# Side-chain swaps in a nanobody against a DUF732 protein

The target is the DUF732 domain-containing protein from *Mycobacterium talmoniae*.

Target sequence: MRLANLLAPLVGLGVTLASPAHATGPTDTEFLHTLDQAQITYTSPDAAISYAQRVCQALDDDKPDKDILSLMISDNPTLLEWQAGAFLGASVAAYCPQHNR

Starting nanobody, numbered sequentially along the chain: QVQLQESGGGLVQAGGSLRLSCAASGRTRFIYASGWYRQAPGKERELVATITGLGRTEYADSVRGRFTIARDNAKNTVYLQMNSLNPEDTAVYYCNAVAFPYGSADTTDYWGQGTQVTVSS

Here is the predicted structure of the unmutated complex.
């Protein structure tokens, strides 16, 4: 059951929420490298990046960090609390640096 | 990138109470755990209590039931309430925060300057 990841993609019934082909840039490479260092598993790079963008949206919506971390762990029950923190930090650094506070 | 400032130490008689505070400033969003350590003369620094971002706490056996760690997220401040103090609690108490610096999976420990707690008989 190692297929549970941070990457609970929103695939709706009859609709696939596929991003356009996303060219992996230096920012994406740094983000994925950070996840690998934290031993965070993901289904695919695109899924990890999509989840990071959803984290950024939650921060834009003023969702408390505690709630975001709780949701990550609920979505990915094997995720340790420090790994959820690492994912939050990497997401902010890569995709929403205005939330680096 | 995180600064920690302890306060609340001092001299107290055995059986008394103190409350230590640790105010964090700087880039505090990425602190995932905070804690208190102490170091008595001639001894190694030892863990006293920790608290995580989700509120999970752990205590050293020597302080369990007497000390309480708490966090006020609005103030970015961690407290250590110390009750039923005895002379063996005499030490310099250090605040610690463990954070993921901007864009890193490697944790970094931040430490305060320490605050003296002296418990007289």
């Amino acid at each position: 059951m190692r297929l549970a990841n941070l990457l609970a993609p929103l695939v709706g019934l009859g609709v696939t929420l596929a991003s356009p082909a996303h060219a992996t840039g230096p920012t994406d490479t740094e983000f994925l490298h950070t996840l690998d260092q934290a031993q965070i598993t993901y289904t695919s790079p695109d899924a990890a990046i999509s989840y990071a963008q959803r984290v950024c949206q939650a921060l834009d919506d003023d969702k408390p960090d505690k709630d975001i971390l709780s949701l990550m762990i609920s979505d990915n029950p094997t995720l340790l609390e420090w790994q959820a923190g690492a994912f939050l930090g990497a997401s902010v650094a890569a995709y929403c640096p205005q939330h680096n506070r | 990138q995180v600064q920690l400032q302890e306060s609340g130490g001092g001299l107290v008689q055995a059986g008394g109470s103190l409350r230590l505070s640790c105010a964090a400033s700087g880039r505090t969003r990425f602190i995932y755990a905070s804690g208190w350590y102490r170091q008595a003369p001639g001894k190694e620094r030892e863990l006293v209590a920790t608290i995580t971002g989700l509120g999970r706490t752990e205590y050293a056996d020597s302080v369990r039931g007497r000390f309480t760690i708490a966090r006020d997220n609005a103030k970015n401040t961690v407290y250590l309430q110390m009750n039923s103090l005895n002379p063996e609690d005499t030490a310099v108490y250090y605040c610690n925060a463990v954070a993921f610096p901007y864009g890193s999976a490697d944790t970094t420990d931040y430490w305060g300057q320490g605050t003296q707690v002296t418990v007289s008989s």

Every structure and outcome here comes from a prediction, and none from a laboratory measurement.

## Round 1: Thr52→Ile/Phe100→His

With Thr52→Ile/Phe100→His, the modelled interaction gets weaker, so the starting design remains the baseline. Thr52, in CDR2, hydrogen-bonds to target Glu81, while Phe100, in CDR3, lies against target Trp82, Gly85 and Ala86. Isoleucine lacks the hydroxyl for that bond, and histidine is more polar than phenylalanine. Either could matter, but the variant cannot be placed reliably on the target.

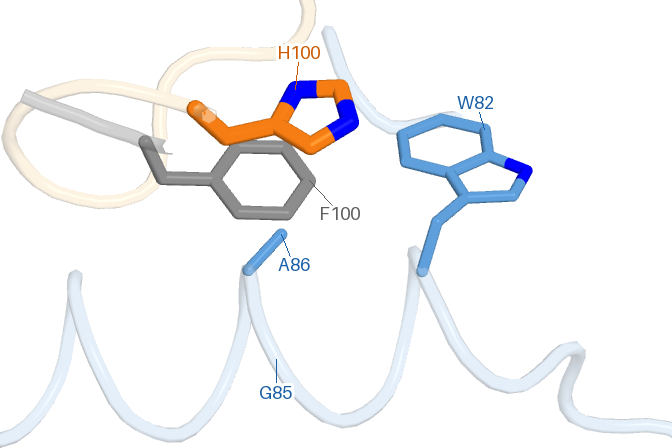
Phe100→His beside target Trp82, Gly85 and Ala86, with the old side chain gray, the new one orange and target residues blue. Dashes in these pictures mark polar contacts in a single prediction; a bond that most other predictions lack is treated as absent in the text.

## Round 2: Arg29→Asn/Arg56→Asn

Arg29→Asn/Arg56→Asn comes out behind in the prediction and is dropped. Both arginines form salt bridges, Arg29 in CDR1 with target Asp65 and Arg56 in CDR2 with target Glu81. Short, neutral asparagine can replace neither, though the new pose is uncertain and the two effects cannot be separated.

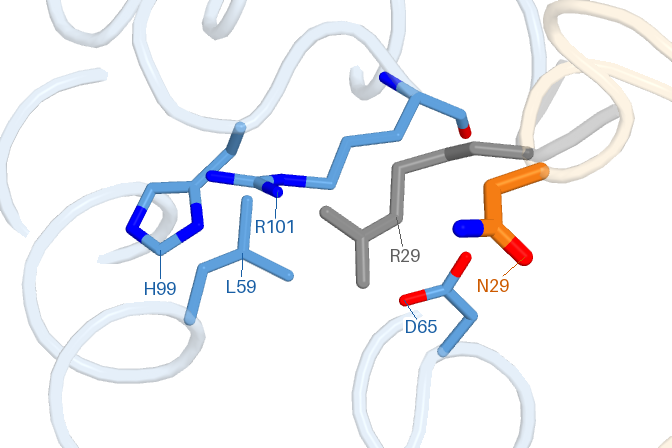
Arg29→Asn overlaid on the baseline pose, near target Asp65, His99 and Arg101.

## Round 3: Tyr102→Ser

Tyr102→Ser leaves predicted binding about level, and the baseline stands. This CDR3 tyrosine rests on target Ala93 and Asn100 and hydrogen-bonds to the Ala93 backbone. Serine is much shorter, but without a trustworthy pose the contacts cannot explain why the swap costs so little.

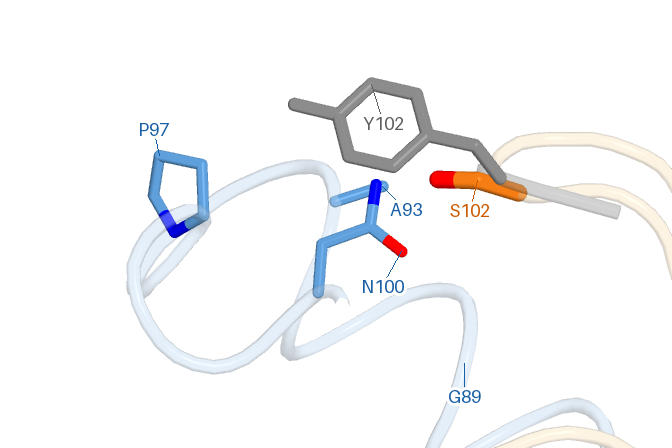
Tyr102→Ser with target Gly89, Ala93, Pro97 and Asn100.

## Round 4: Phe100→Tyr

The modelled interaction holds steady with Phe100→Tyr, which is not adopted. The ring still meets target Trp82 and Ala86, trading Gly85 for Ala38, while binder Gly103 loses its backbone hydrogen bond to target Thr34. The site seems to accommodate a hydroxyl without net gain.

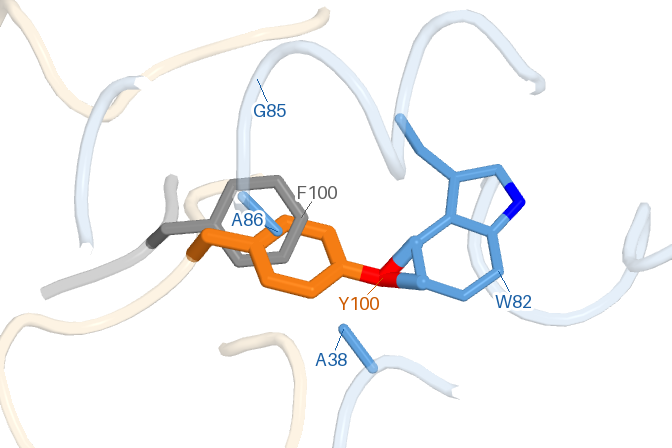
Phe100→Tyr among target Ala38, Trp82, Gly85 and Ala86.

## Round 5: Arg29→Asp

Arg29→Asp is predicted to diminish binding and is set aside. Besides pairing with target Asp65, Arg29 hydrogen-bonds to the backbone of target His99, and its own backbone bonds to that of target Arg101. The variant's placement is unresolved, but aspartate would presumably put a negative charge beside the acidic Asp65.

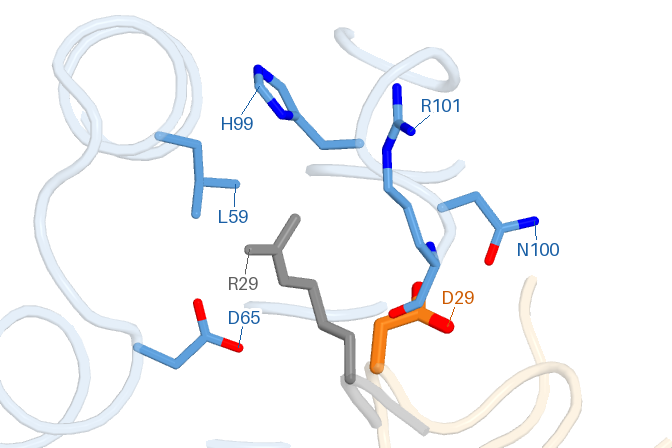
Arg29→Asp superimposed on the baseline pose, near target Asp65, His99 and Arg101.

## Round 6: Arg29→Ser

Arg29→Ser also falls behind in the prediction, so arginine stays. No dependable pose emerges. Since serine is uncharged, repulsion alone cannot account for the losses here, and arginine's reach and positive charge probably contribute in their own right.

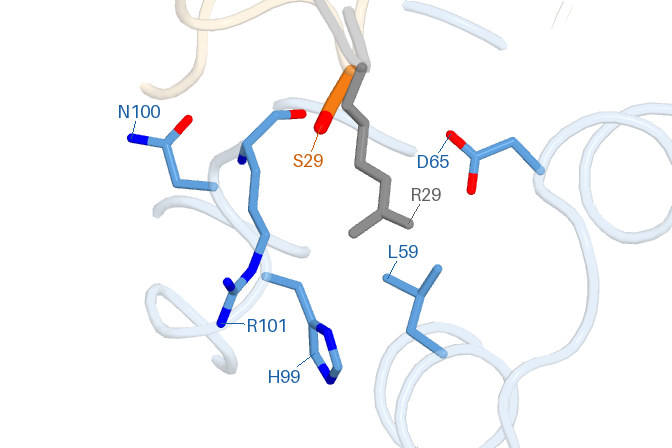
Arg29→Ser overlaid on the baseline pose, with target Leu59, Asp65 and His99.

## Round 7: Arg29→Phe/Tyr102→Val

The modelled interaction weakens with Arg29→Phe/Tyr102→Val, and neither swap is kept. Phenylalanine offers bulk but no charge for target Asp65, and valine lacks the hydroxyl that can reach the backbone of target Ala93. The pose is uncertain, so these are inferences from the old contacts.

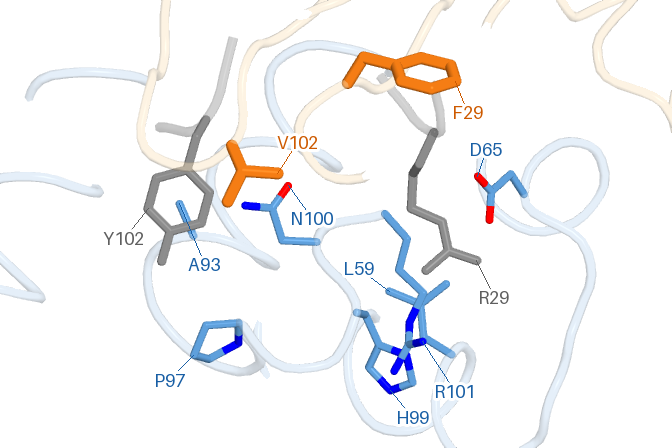
Arg29→Phe/Tyr102→Val laid over the baseline pose, near target Asp65, Ala93, His99 and Asn100.

## Round 8: Gly53→Lys/Thr108→Asp

Gly53→Lys/Thr108→Asp comes out far ahead in the prediction and becomes the baseline. In CDR2, Gly53 offers only a backbone hydrogen bond to target Glu81. Lysine instead forms a salt bridge with target Asp65 and leans on target Leu69, which binder Leu54 now reaches too. Binder Gly103 loses its bond to target Thr34.

Position 108, in CDR3, makes no consistent contact before or after. That makes lysine the likelier contributor, but neither swap is tested alone.

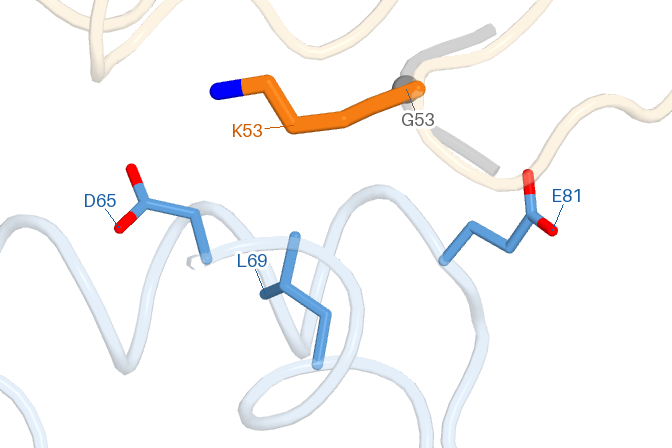
Gly53→Lys with target Asp65, Leu69 and Glu81.

## Round 9: Pro101→Arg

Pro101→Arg is predicted to boost binding greatly and is carried forward. Neither residue at this CDR3 position holds a lasting contact with the target. Binder Gly103 regains its bond to target Thr34, while Lys53 loses its salt bridge and Tyr102 its hydrogen bond. These shifts do not explain so large a gain, although removing proline may let the loop settle differently.

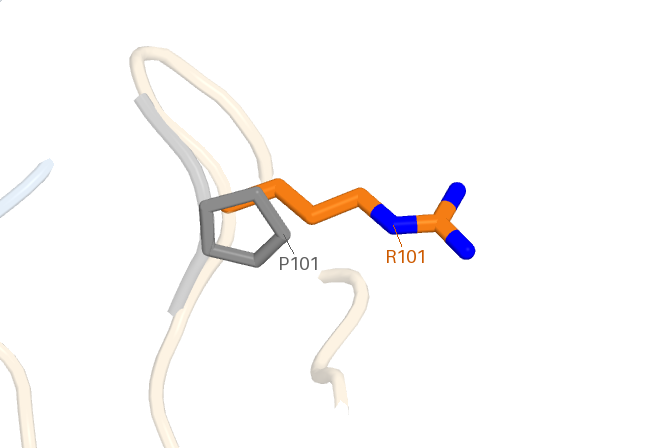
Pro101→Arg in the binder, with no target residue close enough to draw.

## Round 10: Phe100→Asp

With Phe100→Asp the modelled interaction gets much weaker, and phenylalanine is retained. The ring covers target Trp82, Gly85 and Ala86, whereas aspartate only grazes Gly85 and Gly89. A small charged group probably suits this largely nonpolar helix face poorly, even though binder Lys53 recovers its salt bridge.

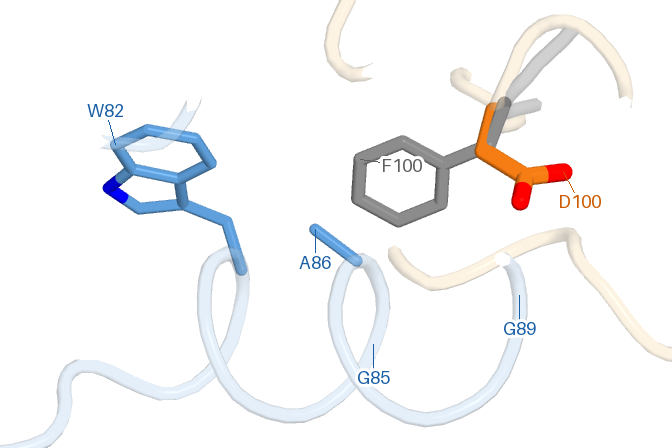
Phe100→Asp facing target Trp82, Gly85, Ala86 and Gly89.

## Round 11: Arg27→Ser/Tyr102→Gln

Arg27→Ser/Tyr102→Gln trails the baseline in the prediction and is discarded. Arg27, in CDR1, lies against target Asn100 and hydrogen-bonds to it, while serine merely brushes target Arg101. Gln102 gains a hydrogen bond to Asn100 but gives up tyrosine's contact with target Ala93. Reduced packing at either position could be responsible.

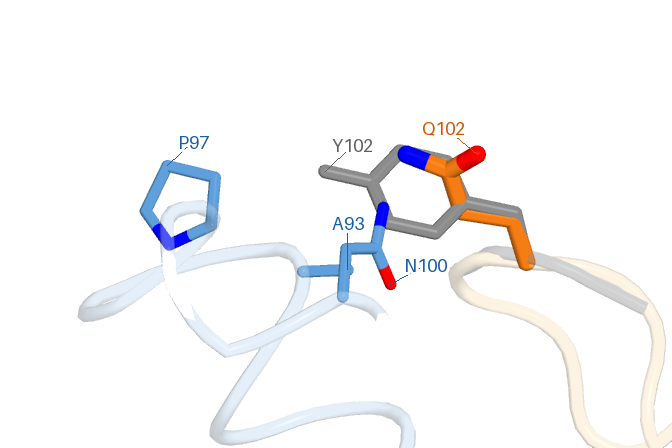
Tyr102→Gln beside target Ala93, Pro97 and Asn100.

## Round 12: Tyr32→Lys

The modelled interaction gets stronger with Tyr32→Lys, which joins the baseline. Both side chains reach from CDR1 to target Trp82, and lysine's positive charge may suit that electron-rich ring. The benefit could also be indirect: the backbones of binder Lys53 and Ala105 gain hydrogen bonds to target Glu81 and Gln37 respectively, although Lys53 leaves target Leu69.

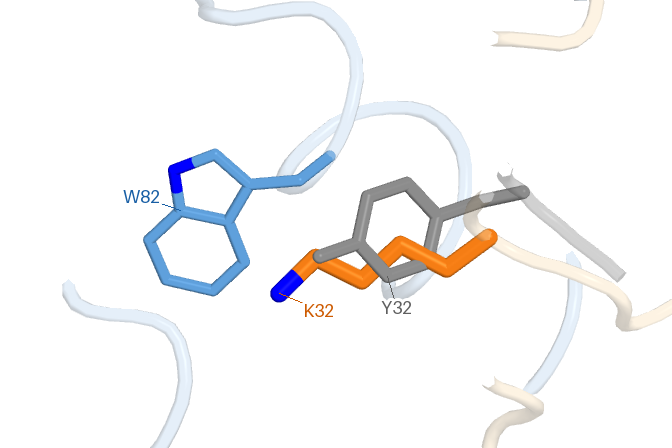
Tyr32→Lys next to target Trp82.

## Round 13: Gly26→Met/Arg56→Pro

Predicted binding is essentially unchanged by Gly26→Met/Arg56→Pro, so the baseline stays. Gly26, in CDR1, skims target Arg101, and methionine finds no stable partner. Proline gives up the Arg56 salt bridge to target Glu81. That bridge may be dispensable, or its loss may be offset as binder Arg29 meets target Leu88 and Lys53 returns to target Leu69.

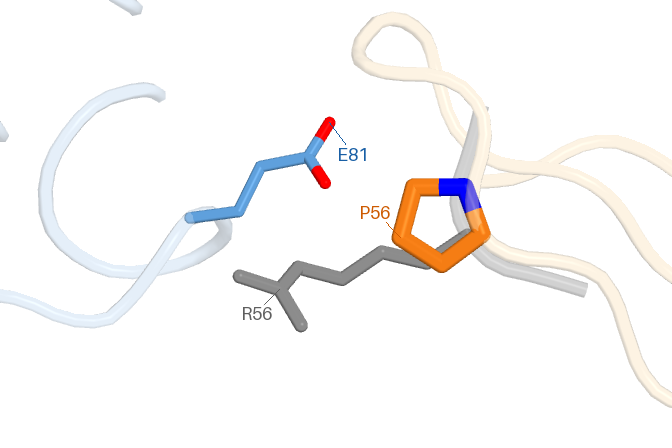
Arg56→Pro near target Glu81.

## Round 14: Thr28→Asp

Thr28→Asp comes out about even in the prediction and is not kept. A glancing CDR1 contact with target Arg101 becomes a salt bridge. The attraction may only repay the cost of drawing both charges away from water.

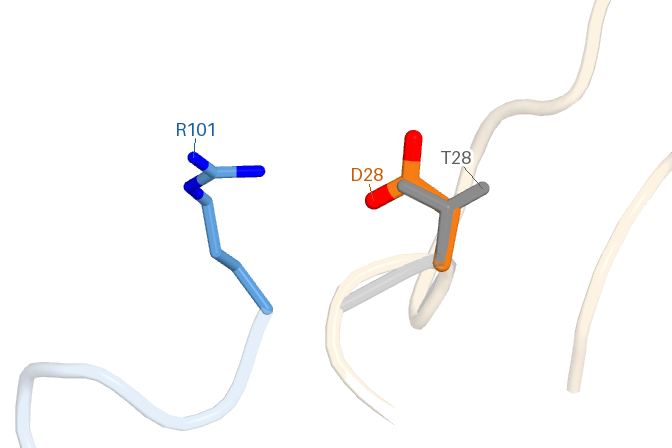
Thr28→Asp alongside target Arg101.

## Round 15: Phe100→Trp/Ala105→Gly

Phe100→Trp/Ala105→Gly is predicted to diminish binding sharply, and both swaps are dropped. Tryptophan keeps target Gly85 and Ala86 and adds Trp82, but binder Lys32 loses its contact with that ring. Gly105 abandons alanine's packing against target Gln37 and Ala38 and its backbone bond to Gln37, and binder Gly103 releases target Thr34. Crowding by the larger ring, a looser CDR3 or both could be the cause.

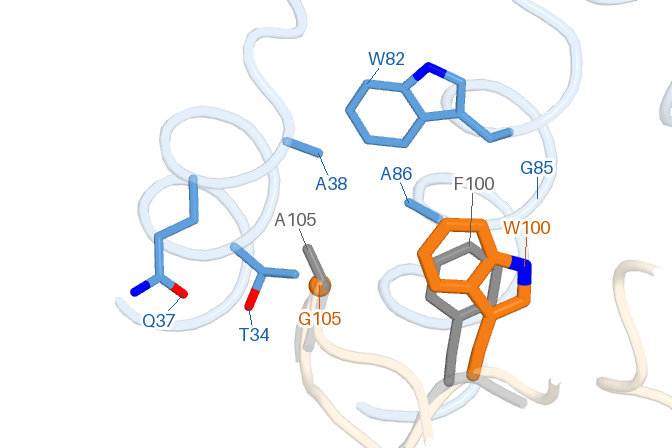
Phe100→Trp/Ala105→Gly with target Thr34, Gln37, Ala38, Trp82, Gly85 and Ala86.

## Round 16: Arg29→Val

Arg29→Val lands far behind in the prediction, leaving the baseline intact. Short, nonpolar valine cannot reproduce arginine's side-chain bonds to target Asp65 and His99, and the variant has no reliable placement. The swaps adopted elsewhere apparently do not make this arginine redundant.

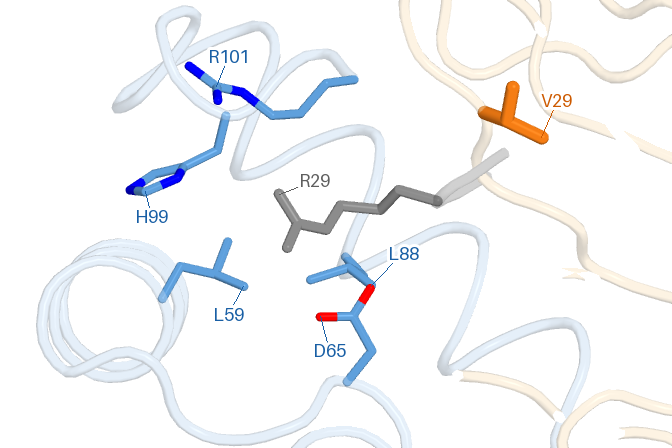
Arg29→Val superimposed on the baseline pose, near target Asp65, Leu88 and His99.

## Round 17: Phe100→Leu

Phe100→Leu makes the modelled interaction weaker and is not adopted. Leucine scarcely reaches target Gly85 and Ala86, where phenylalanine sits closely. Hydrophobicity alone seems insufficient, perhaps because a flat ring covers these small residues better than a branched chain.

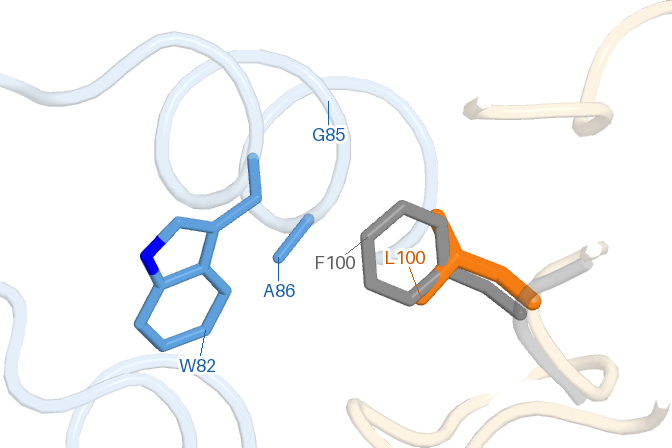
Phe100→Leu beside target Trp82, Gly85 and Ala86.

## The final design

The best design carries Tyr32→Lys/Gly53→Lys/Pro101→Arg/Thr108→Asp. It comes out far ahead of the start in the prediction, with a confidently modelled interface.

Final sequence: QVQLQESGGGLVQAGGSLRLSCAASGRTRFIKASGWYRQAPGKERELVATITKLGRTEYADSVRGRFTIARDNAKNTVYLQMNSLNPEDTAVYYCNAVAFRYGSADTDDYWGQGTQVTVSS

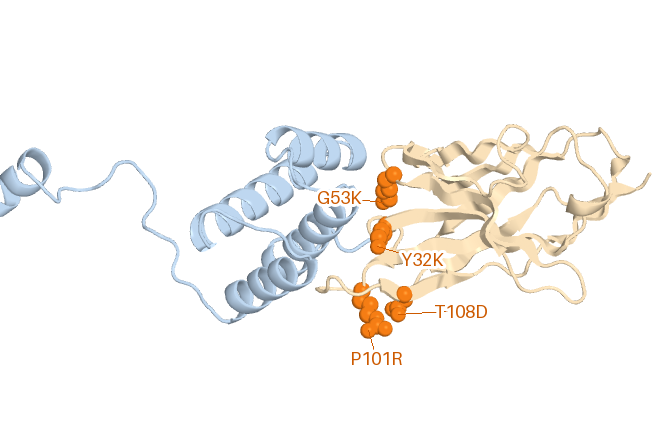
The final complex, with the target pale blue, the binder pale orange and side chains that differ from the start as orange spheres.

## What this target wants from a binder

The predictions favor two binder anchors. Position 29 calls for arginine, which reaches target Asp65 and the His99 backbone. Position 100 suits phenylalanine or tyrosine, set against the target helix around Ala86.

They also favor lysine at 32 beside target Trp82, arginine over proline at binder position 101 for reasons the contacts leave open, and Lys53 together with Asp108. In the final model, binder Thr52, Lys53 and Leu54 hydrogen-bond to target Glu81, Phe30 covers target Gly89 and Val92, Arg27 and Tyr102 meet target Asn100, and Ala105 rests on target Gln37 and Ala38. Their individual importance is not established.

The predictions argue against acidic or short neutral residues at 29, aspartate or leucine at 100, and Trp100 combined with Gly105. An extra salt bridge, as at position 28, does not by itself ensure stronger predicted binding.